The starting design was a 120-residue nanobody paired with an N-acetyltransferase from Acinetobacter, and it had no well-defined place on the target's surface. Nothing here was measured at the bench: every structure and outcome is a computational prediction.

The target, which may be one domain of the enzyme: MKEKSMEVQHYENDQRGAFIIPENGERLGELTYVWQGEDKFAIDHTWVSPAARGRGVARELLDAAVAYAREKQVKIIPVCSYVATMFQREKSFADVAV

The starting nanobody: EVQLAESGGGLVEPGGSLRLSCAASGRTSSIYAMGWGRQAPGKQRELVATINIYDLIYYVDSVKGRFTISRDNAKNTVYLQMNSLKPEDTAVYYCNANWYDSSGDVTQSWGQGTQVTVSS

Predicted complex (target, then binder):
């Protein structure tokens, strides 16, 4: 049986934002960021529920944040260790990496 | 462990208002986010509203503009102000908390639920 695609939700105020993946009333994971002026944001926290590990939740959250940065034409400061590791490992993120 | 106690449910007419409360106890300093889910008869539970320690707030689209989540950190309590209630809002409302356990993993706690019925 094919797995259902995860839906990413995005929320932001003037200074901070988050991407979450909700499922059946629970949050499978969340990525948060803080704006550093108008031209970049720092991803400072990423977590995945233990029950959802192995389902690619952290990657879905990162891909959503990267798509947002590209749309806004801004850069990402990879404060969170997961994001820092992914930016070092994959050159495809070079256009948004600080 | 985090324990949650909801209150404030009841019967209300369409267009009316209710305010739900949820008090957290136990490892409250480890709480990262609190919020509300609801389950209507015959349906899956859905996330309704959440607020995290950074005051970032989520609402499901069907309640935007009508429901307001807030918190009182001194009391470890979250509230859901529900205005302009519709029969479609009828459900058991469950309080939820995401918190860090001693291993550093994010865990969820749920309350036992409080019934909200919107009916003439």
């Amino acid at each position: 049986m094919k797995e259902k695609s995860m839906e990413v939700q995005h929320y932001e105020n003037d200074q901070r934002g988050a991407f979450i993946i909700p499922e059946n009333g629970e949050r499978l994971g969340e990525l948060t960021y803080v704006w550093q002026g108008e031209d970049k944001f720092a991803i400072d926290h990423t977590w995945v529920s233990p029950a959802a590990r192995g389902r690619g939740v952290a990657r879905e959250l990162l891909d959503a944040a990267v798509a947002y940065a590209r749309e806004k034409q801004v850069k990402i400061i990879p404060v969170c260790s997961y994001v820092a590791t992914m930016f070092q490992r994959e050159k495809s993120f070079a256009d948004v990496a600080v | 462990e985090v324990q949650l106690a909801e209150s404030g449910g009841g019967l209300v007419e369409p267009g009316g208002s209710l305010r739900l409360s949820c008090a957290a106890s136990g490892r409250t300093s480890s709480i990262y986010a609190m919020g509300w889910g609801r389950q209507a008869p015959g349906k899956q539970r859905e996330l309704v509203a959440t607020i995290n320690i950074y005051d970032l707030i989520y609402y499901v689209d069907s309640v935007k503009g009508r429901f307001t989540i807030s918190r009182d950190n001194a009391k470890n309590t979250v509230y859901l102000q529900m205005n302009s209630l519709k029969p479609e809002d009828t459900a058991v409302y469950y309080c939820n908390a995401n918190w860090y356990d001693s291993s550093g993993d994010v865990t969820q706690s749920w309350g036992q639920g409080t019934q909200v019925t919107v009916s003439s």

Residues are numbered sequentially along each chain, not by an antibody scheme. Each mutant was built on the best design so far, the incumbent, and compared with it.

The first mutant, M34F+Y54S+Y58R, changed one CDR1 residue and two CDR2 tyrosines, none with a reliable contact. It ranked worse and was dropped. The nanobody remained unsettled, and the three effects could not be separated.

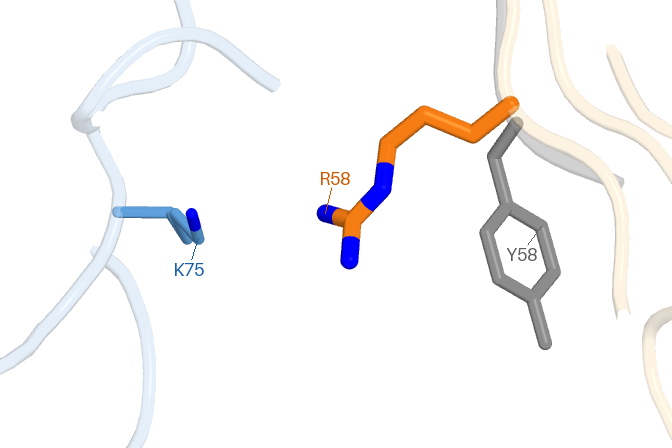
Y58R near the target's Lys75, with the old binder laid onto the new pose, the old side chain gray, the new one orange and target residues blue. These views use one predicted model apiece and draw its polar contacts as dashes; the discussion ignores those that don't recur across predictions.

V106I added a carbon to a branched side chain in CDR3, again with no known partner. This was predicted to be harmful. No trustworthy pose emerged to explain why.

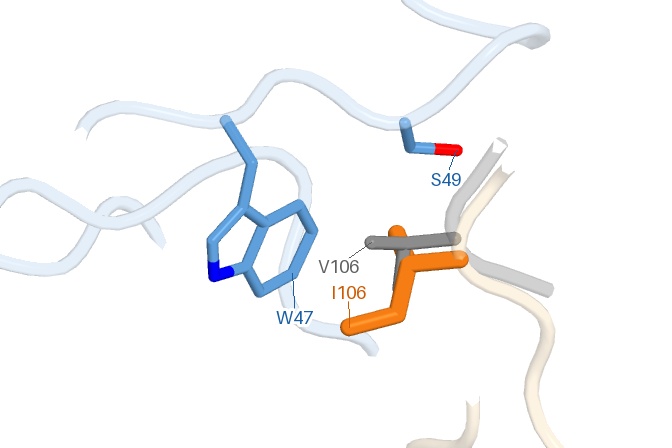
V106I beside the target's Trp47 and Ser49.

N98Y swapped a small CDR3 amide, whose contacts were also unknown, for an aromatic ring. The substitution was expected to hurt, and the nanobody's placement stayed uncertain.

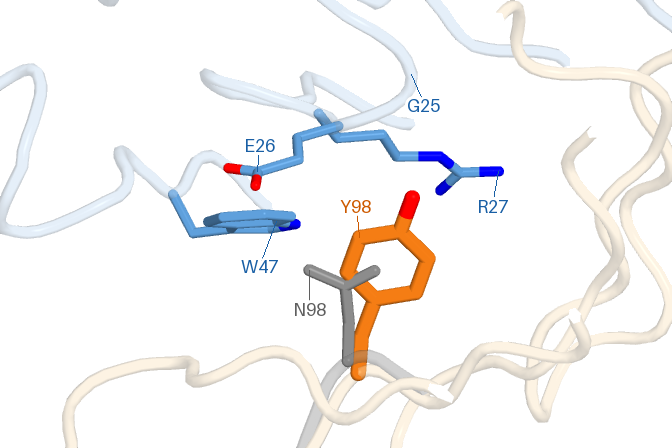
N98Y with the target's Gly25, Glu26, Arg27 and Trp47.

L56G removed the side chain of a CDR2 leucine that had no defined contacts. The result was a predicted loss, with no settled interface to interpret. The starting design remained the incumbent.

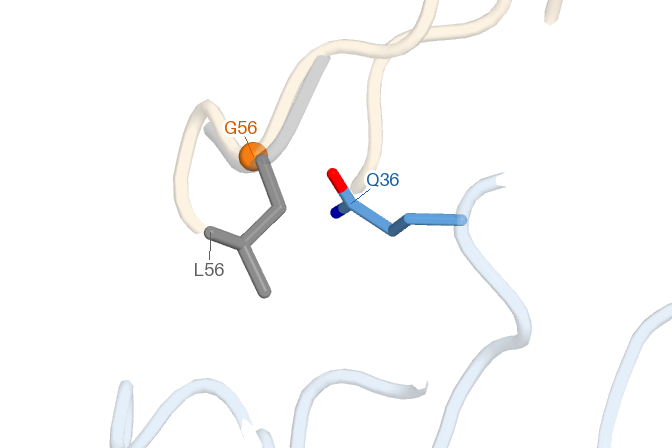
L56G near the target's Gln36, with the old binder laid onto the new pose.

Elsewhere in the unplaced CDR2, N52D turned an amide into a negative charge of nearly the same shape. It ranked far better and became the incumbent. The nanobody now adopted a definite pose, with CDR2 and CDR3 against the target's strands. Asp52 itself made no consistent contact with the target, so contacts did not explain the jump. It may have helped shape its own loop.

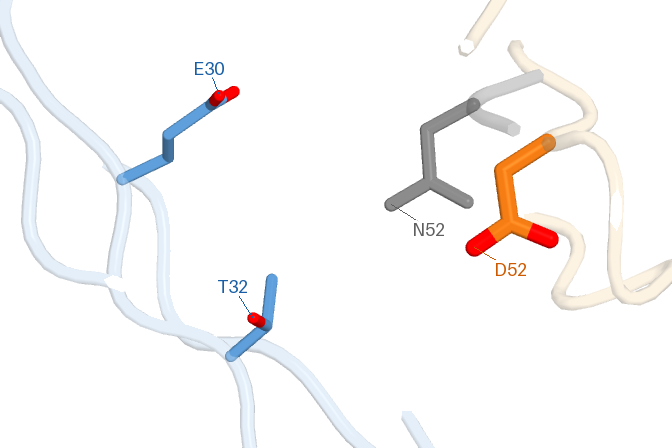
N52D with the target's Glu30 and Thr32.

Y58I replaced a CDR2 ring that lay against the target's Gln9 and Tyr11. This mutant was expected to be a much weaker binder. The pose dissolved, suggesting that a short, branched side chain could not supply the broad face that tyrosine offered these strand residues.

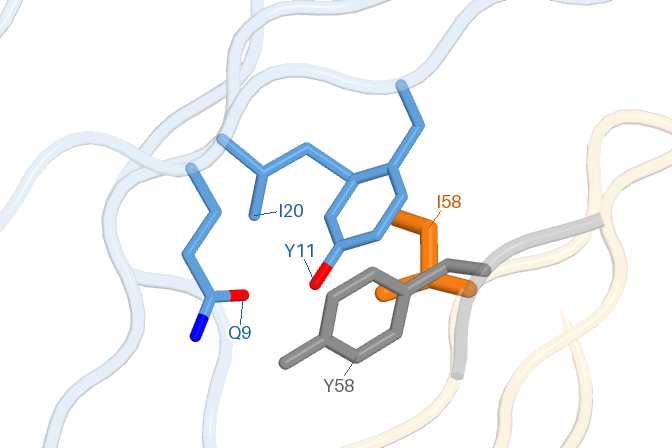
Y58I with the target's Gln9, Tyr11 and Ile20.

L56H put a polar ring in place of Leu56, which now nestled among the target's Tyr11, Glu12, Asn13, Arg16 and Gly17. A large predicted loss followed, and the nanobody no longer docked reliably. Although much of this patch is polar, leucine probably fitted against its backbone and the carbon-rich parts of its side chains in a way histidine could not.

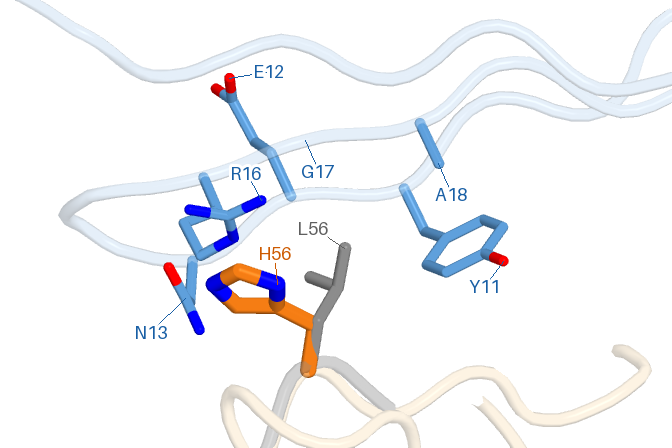
L56H laid onto the earlier design's pose, with the target's Tyr11, Glu12, Asn13, Arg16, Gly17 and Ala18.

In CDR3, N98K lengthened and charged a residue that hydrogen-bonded to the target's Glu30. It ranked worse. Lys98 formed a salt bridge, but with the target's Glu26 and in a different pose. Like the earlier tyrosine, it may have been too large for this position, and pairing opposite charges was not enough to improve the design.

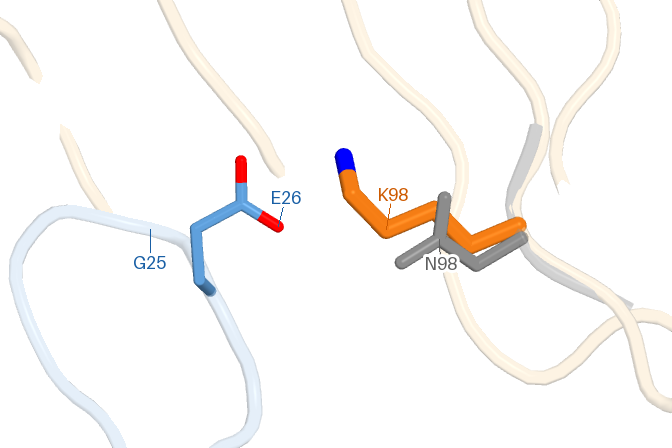
N98K near the target's Gly25 and Glu26, with the old binder laid onto the new pose.

I57F enlarged a CDR2 residue that only grazed the target's Tyr11. The model predicted this to be harmful. Phenylalanine made the same marginal contact, so the added bulk bought no packing, though the cause of the loss was unclear.

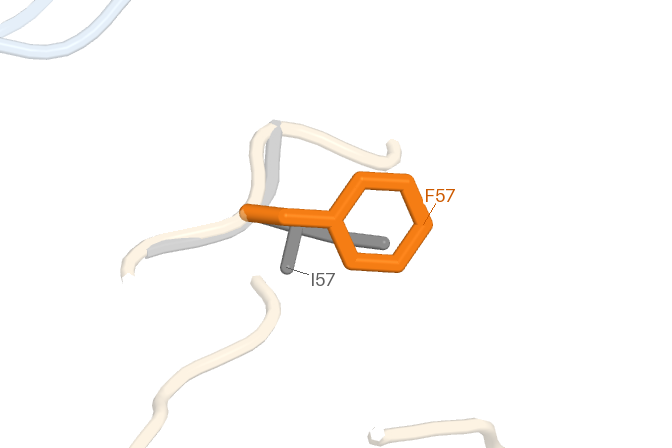
I57F, with no target residue close enough to be drawn.

V106I was then tried on the Asp52 incumbent, where Val106 rested on the target's Trp47. This time it was expected to help, and it was carried forward. Ile106 kept that contact, while the nanobody's framework Arg45 lost its packing against the target's Gly25. The extra carbon plausibly covered the tryptophan ring better, an advantage that would count only once the nanobody was seated. That would explain why the same substitution fared differently in the starting design.

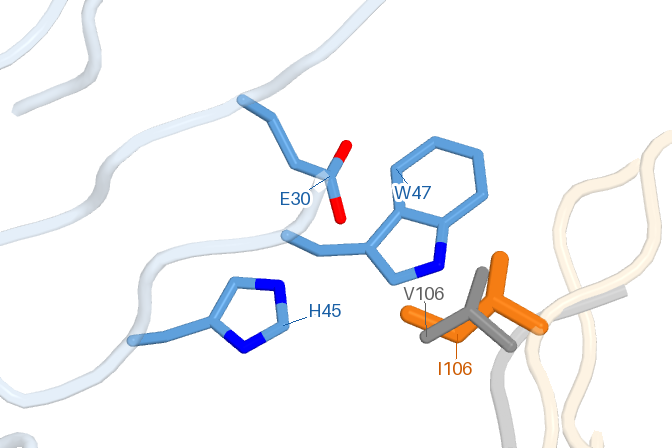
V106I with the target's Glu30, His45 and Trp47.

Y100R exchanged a CDR3 tyrosine that brushed the target's His45 for a positive charge. It was predicted to be harmless but no improvement, and the incumbent stayed. Arginine touched His45 just as lightly, consistent with a tolerant position at the rim of the interface.

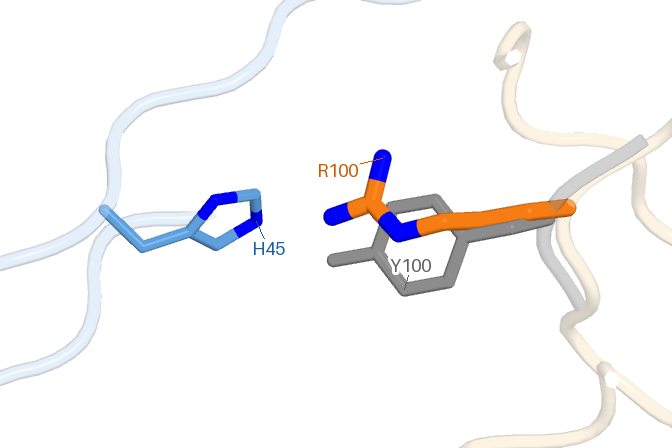
Y100R beside the target's His45.

I57L+N98W+I106P altered three nanobody residues. Ile57 skimmed the target's Tyr11, Asn98 now only lightly touched Arg27 and Glu30, and Ile106 lay on Trp47. The combination ranked far worse. Leu57 still skimmed Tyr11, Trp98 packed against Arg27 and Pro106 stayed on Trp47, but the nanobody's Gln108 lost its hydrogen bond to the Arg27 backbone. A bulky tryptophan or a rigid proline could have distorted CDR3, though no single substitution could be blamed.

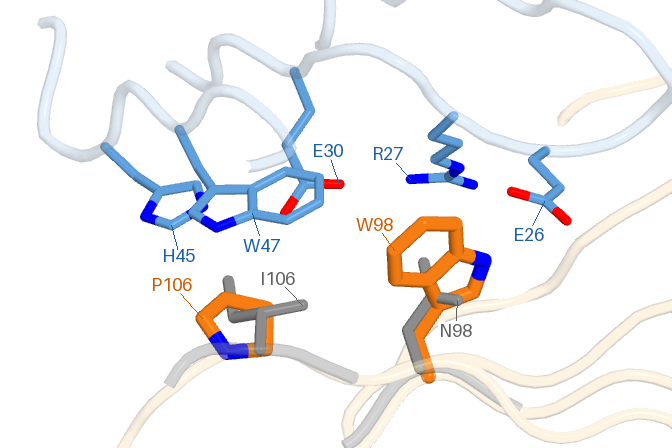
I106P and N98W with the target's Glu26, Arg27, Glu30, His45 and Trp47.

Y32K+N96Q+Y100R replaced a CDR1 tyrosine that hydrogen-bonded to the target's Glu30, a CDR3 asparagine with no regular partner, and the tyrosine beside the target's His45. It gave a predicted gain and took over as incumbent. None of the new side chains held a lasting contact with the target. Instead, the nanobody's Asp105 gained a hydrogen bond to Trp47 and packing against Pro50, while its Tyr58 lost touch with Gln9. The benefit seemed indirect, perhaps a resettling of CDR3. Y100R alone had changed little, so the other substitutions probably mattered, but their roles were not isolated.

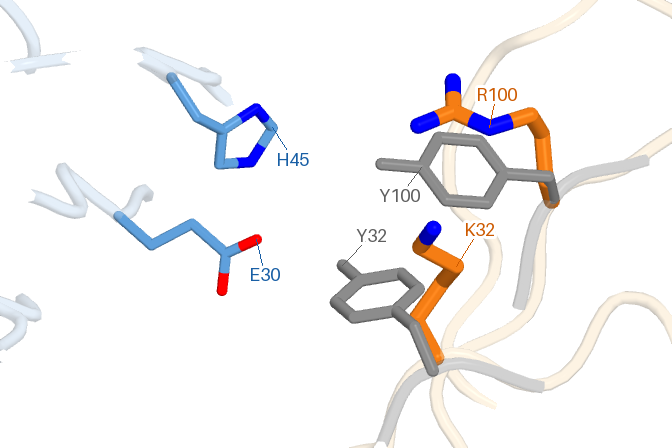
Y32K and Y100R with the target's Glu30 and His45.

L56P put a backbone-constraining ring where leucine still sat in the target patch between Tyr11 and Gly17. It was expected to hurt badly, and no dependable pose survived. Proline is nonpolar but lacks leucine's reach, so hydrophobicity alone apparently did not suffice.

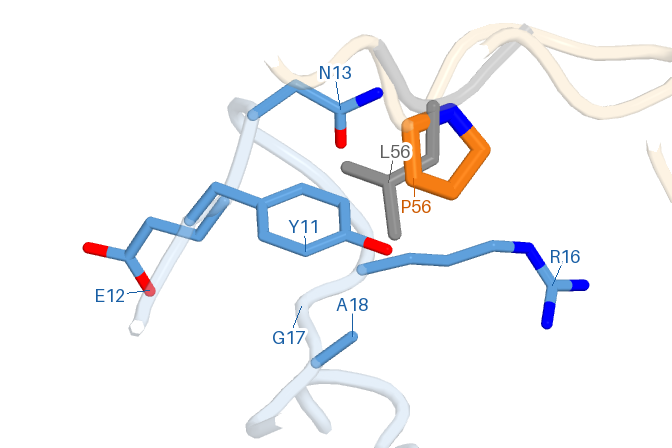
L56P laid onto the earlier design's pose, with the target's Tyr11, Glu12, Asn13, Arg16, Gly17 and Ala18.

Q108E charged a CDR3 glutamine that packed against the target's Glu26 and Arg27 and hydrogen-bonded to the Arg27 backbone. The mutant was expected to be a weaker binder. Glu108 kept the backbone bond but placed a negative charge close to Glu26. The nanobody's Thr50 gained packing on Arg27, while its Trp110 and Asp105 lost their hydrogen bonds to Glu26 and Trp47, respectively. Repulsion between the glutamates was the likely cause.

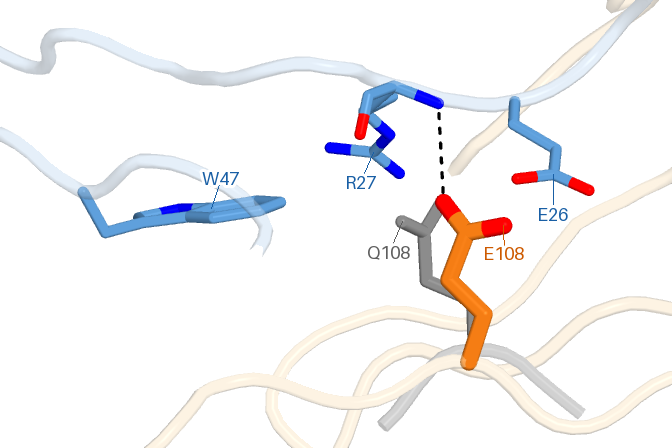
Q108E with the target's Glu26, Arg27 and Trp47.

L56S offered a small hydroxyl to the target patch that leucine covered, from Tyr11 to Gly17. It ranked far worse, leaving the nanobody without a clear seat. With glycine, histidine, proline and serine all faring poorly, the position appeared to need leucine's particular size and nonpolar shape.

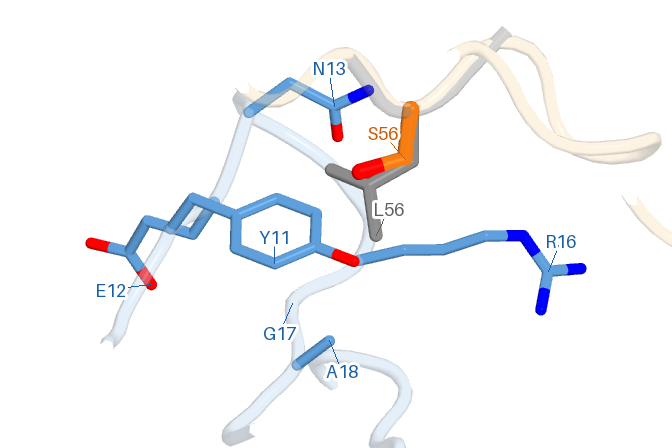
L56S laid onto the earlier design's pose, with the target's Tyr11, Glu12, Asn13, Arg16, Gly17 and Ala18.

The best design overall carried Y32K+N52D+N96Q+Y100R+V106I. It ranked far better than the start and had a confidently predicted interface.

Its sequence: EVQLAESGGGLVEPGGSLRLSCAASGRTSSIKAMGWGRQAPGKQRELVATIDIYDLIYYVDSVKGRFTISRDNAKNTVYLQMNSLKPEDTAVYYCQANWRDSSGDITQSWGQGTQVTVSS

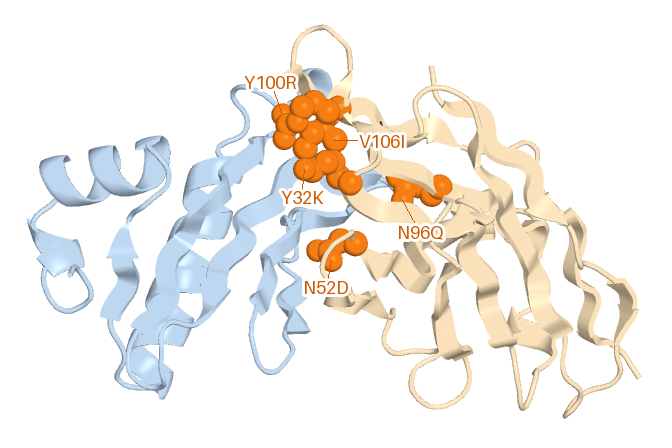
The whole final complex, with the target pale blue, the binder pale orange and the side chains that differ from the start as orange spheres.

For this target, the predictions favored a binder that gripped three areas. Around the target's Tyr11, CDR2 needed a leucine at 56 and a broad aromatic ring at 58, which also reached Ile20, while the binder's Tyr54 lay on Arg16. Around the target's Trp47, the preferred partners were a branched hydrophobe at 106, best as isoleucine, and Asp105, which hydrogen-bonded to Trp47, packed on Pro50 and formed a salt bridge with Arg53. Along the target's Gly25, Glu26 and Arg27, a neutral amide at 108 suited the surface, supported by hydrogen bonds from the binder's Thr50, Trp110 and Arg45 backbone, and by packing from its Leu47.

The predictions also favored aspartate at binder position 52, despite its lack of a steady contact, and tolerated either tyrosine or arginine at 100. They argued against replacing Leu56 or Tyr58, adding bulk at 57 or 98, and placing a negative charge at 108 beside the target's Glu26.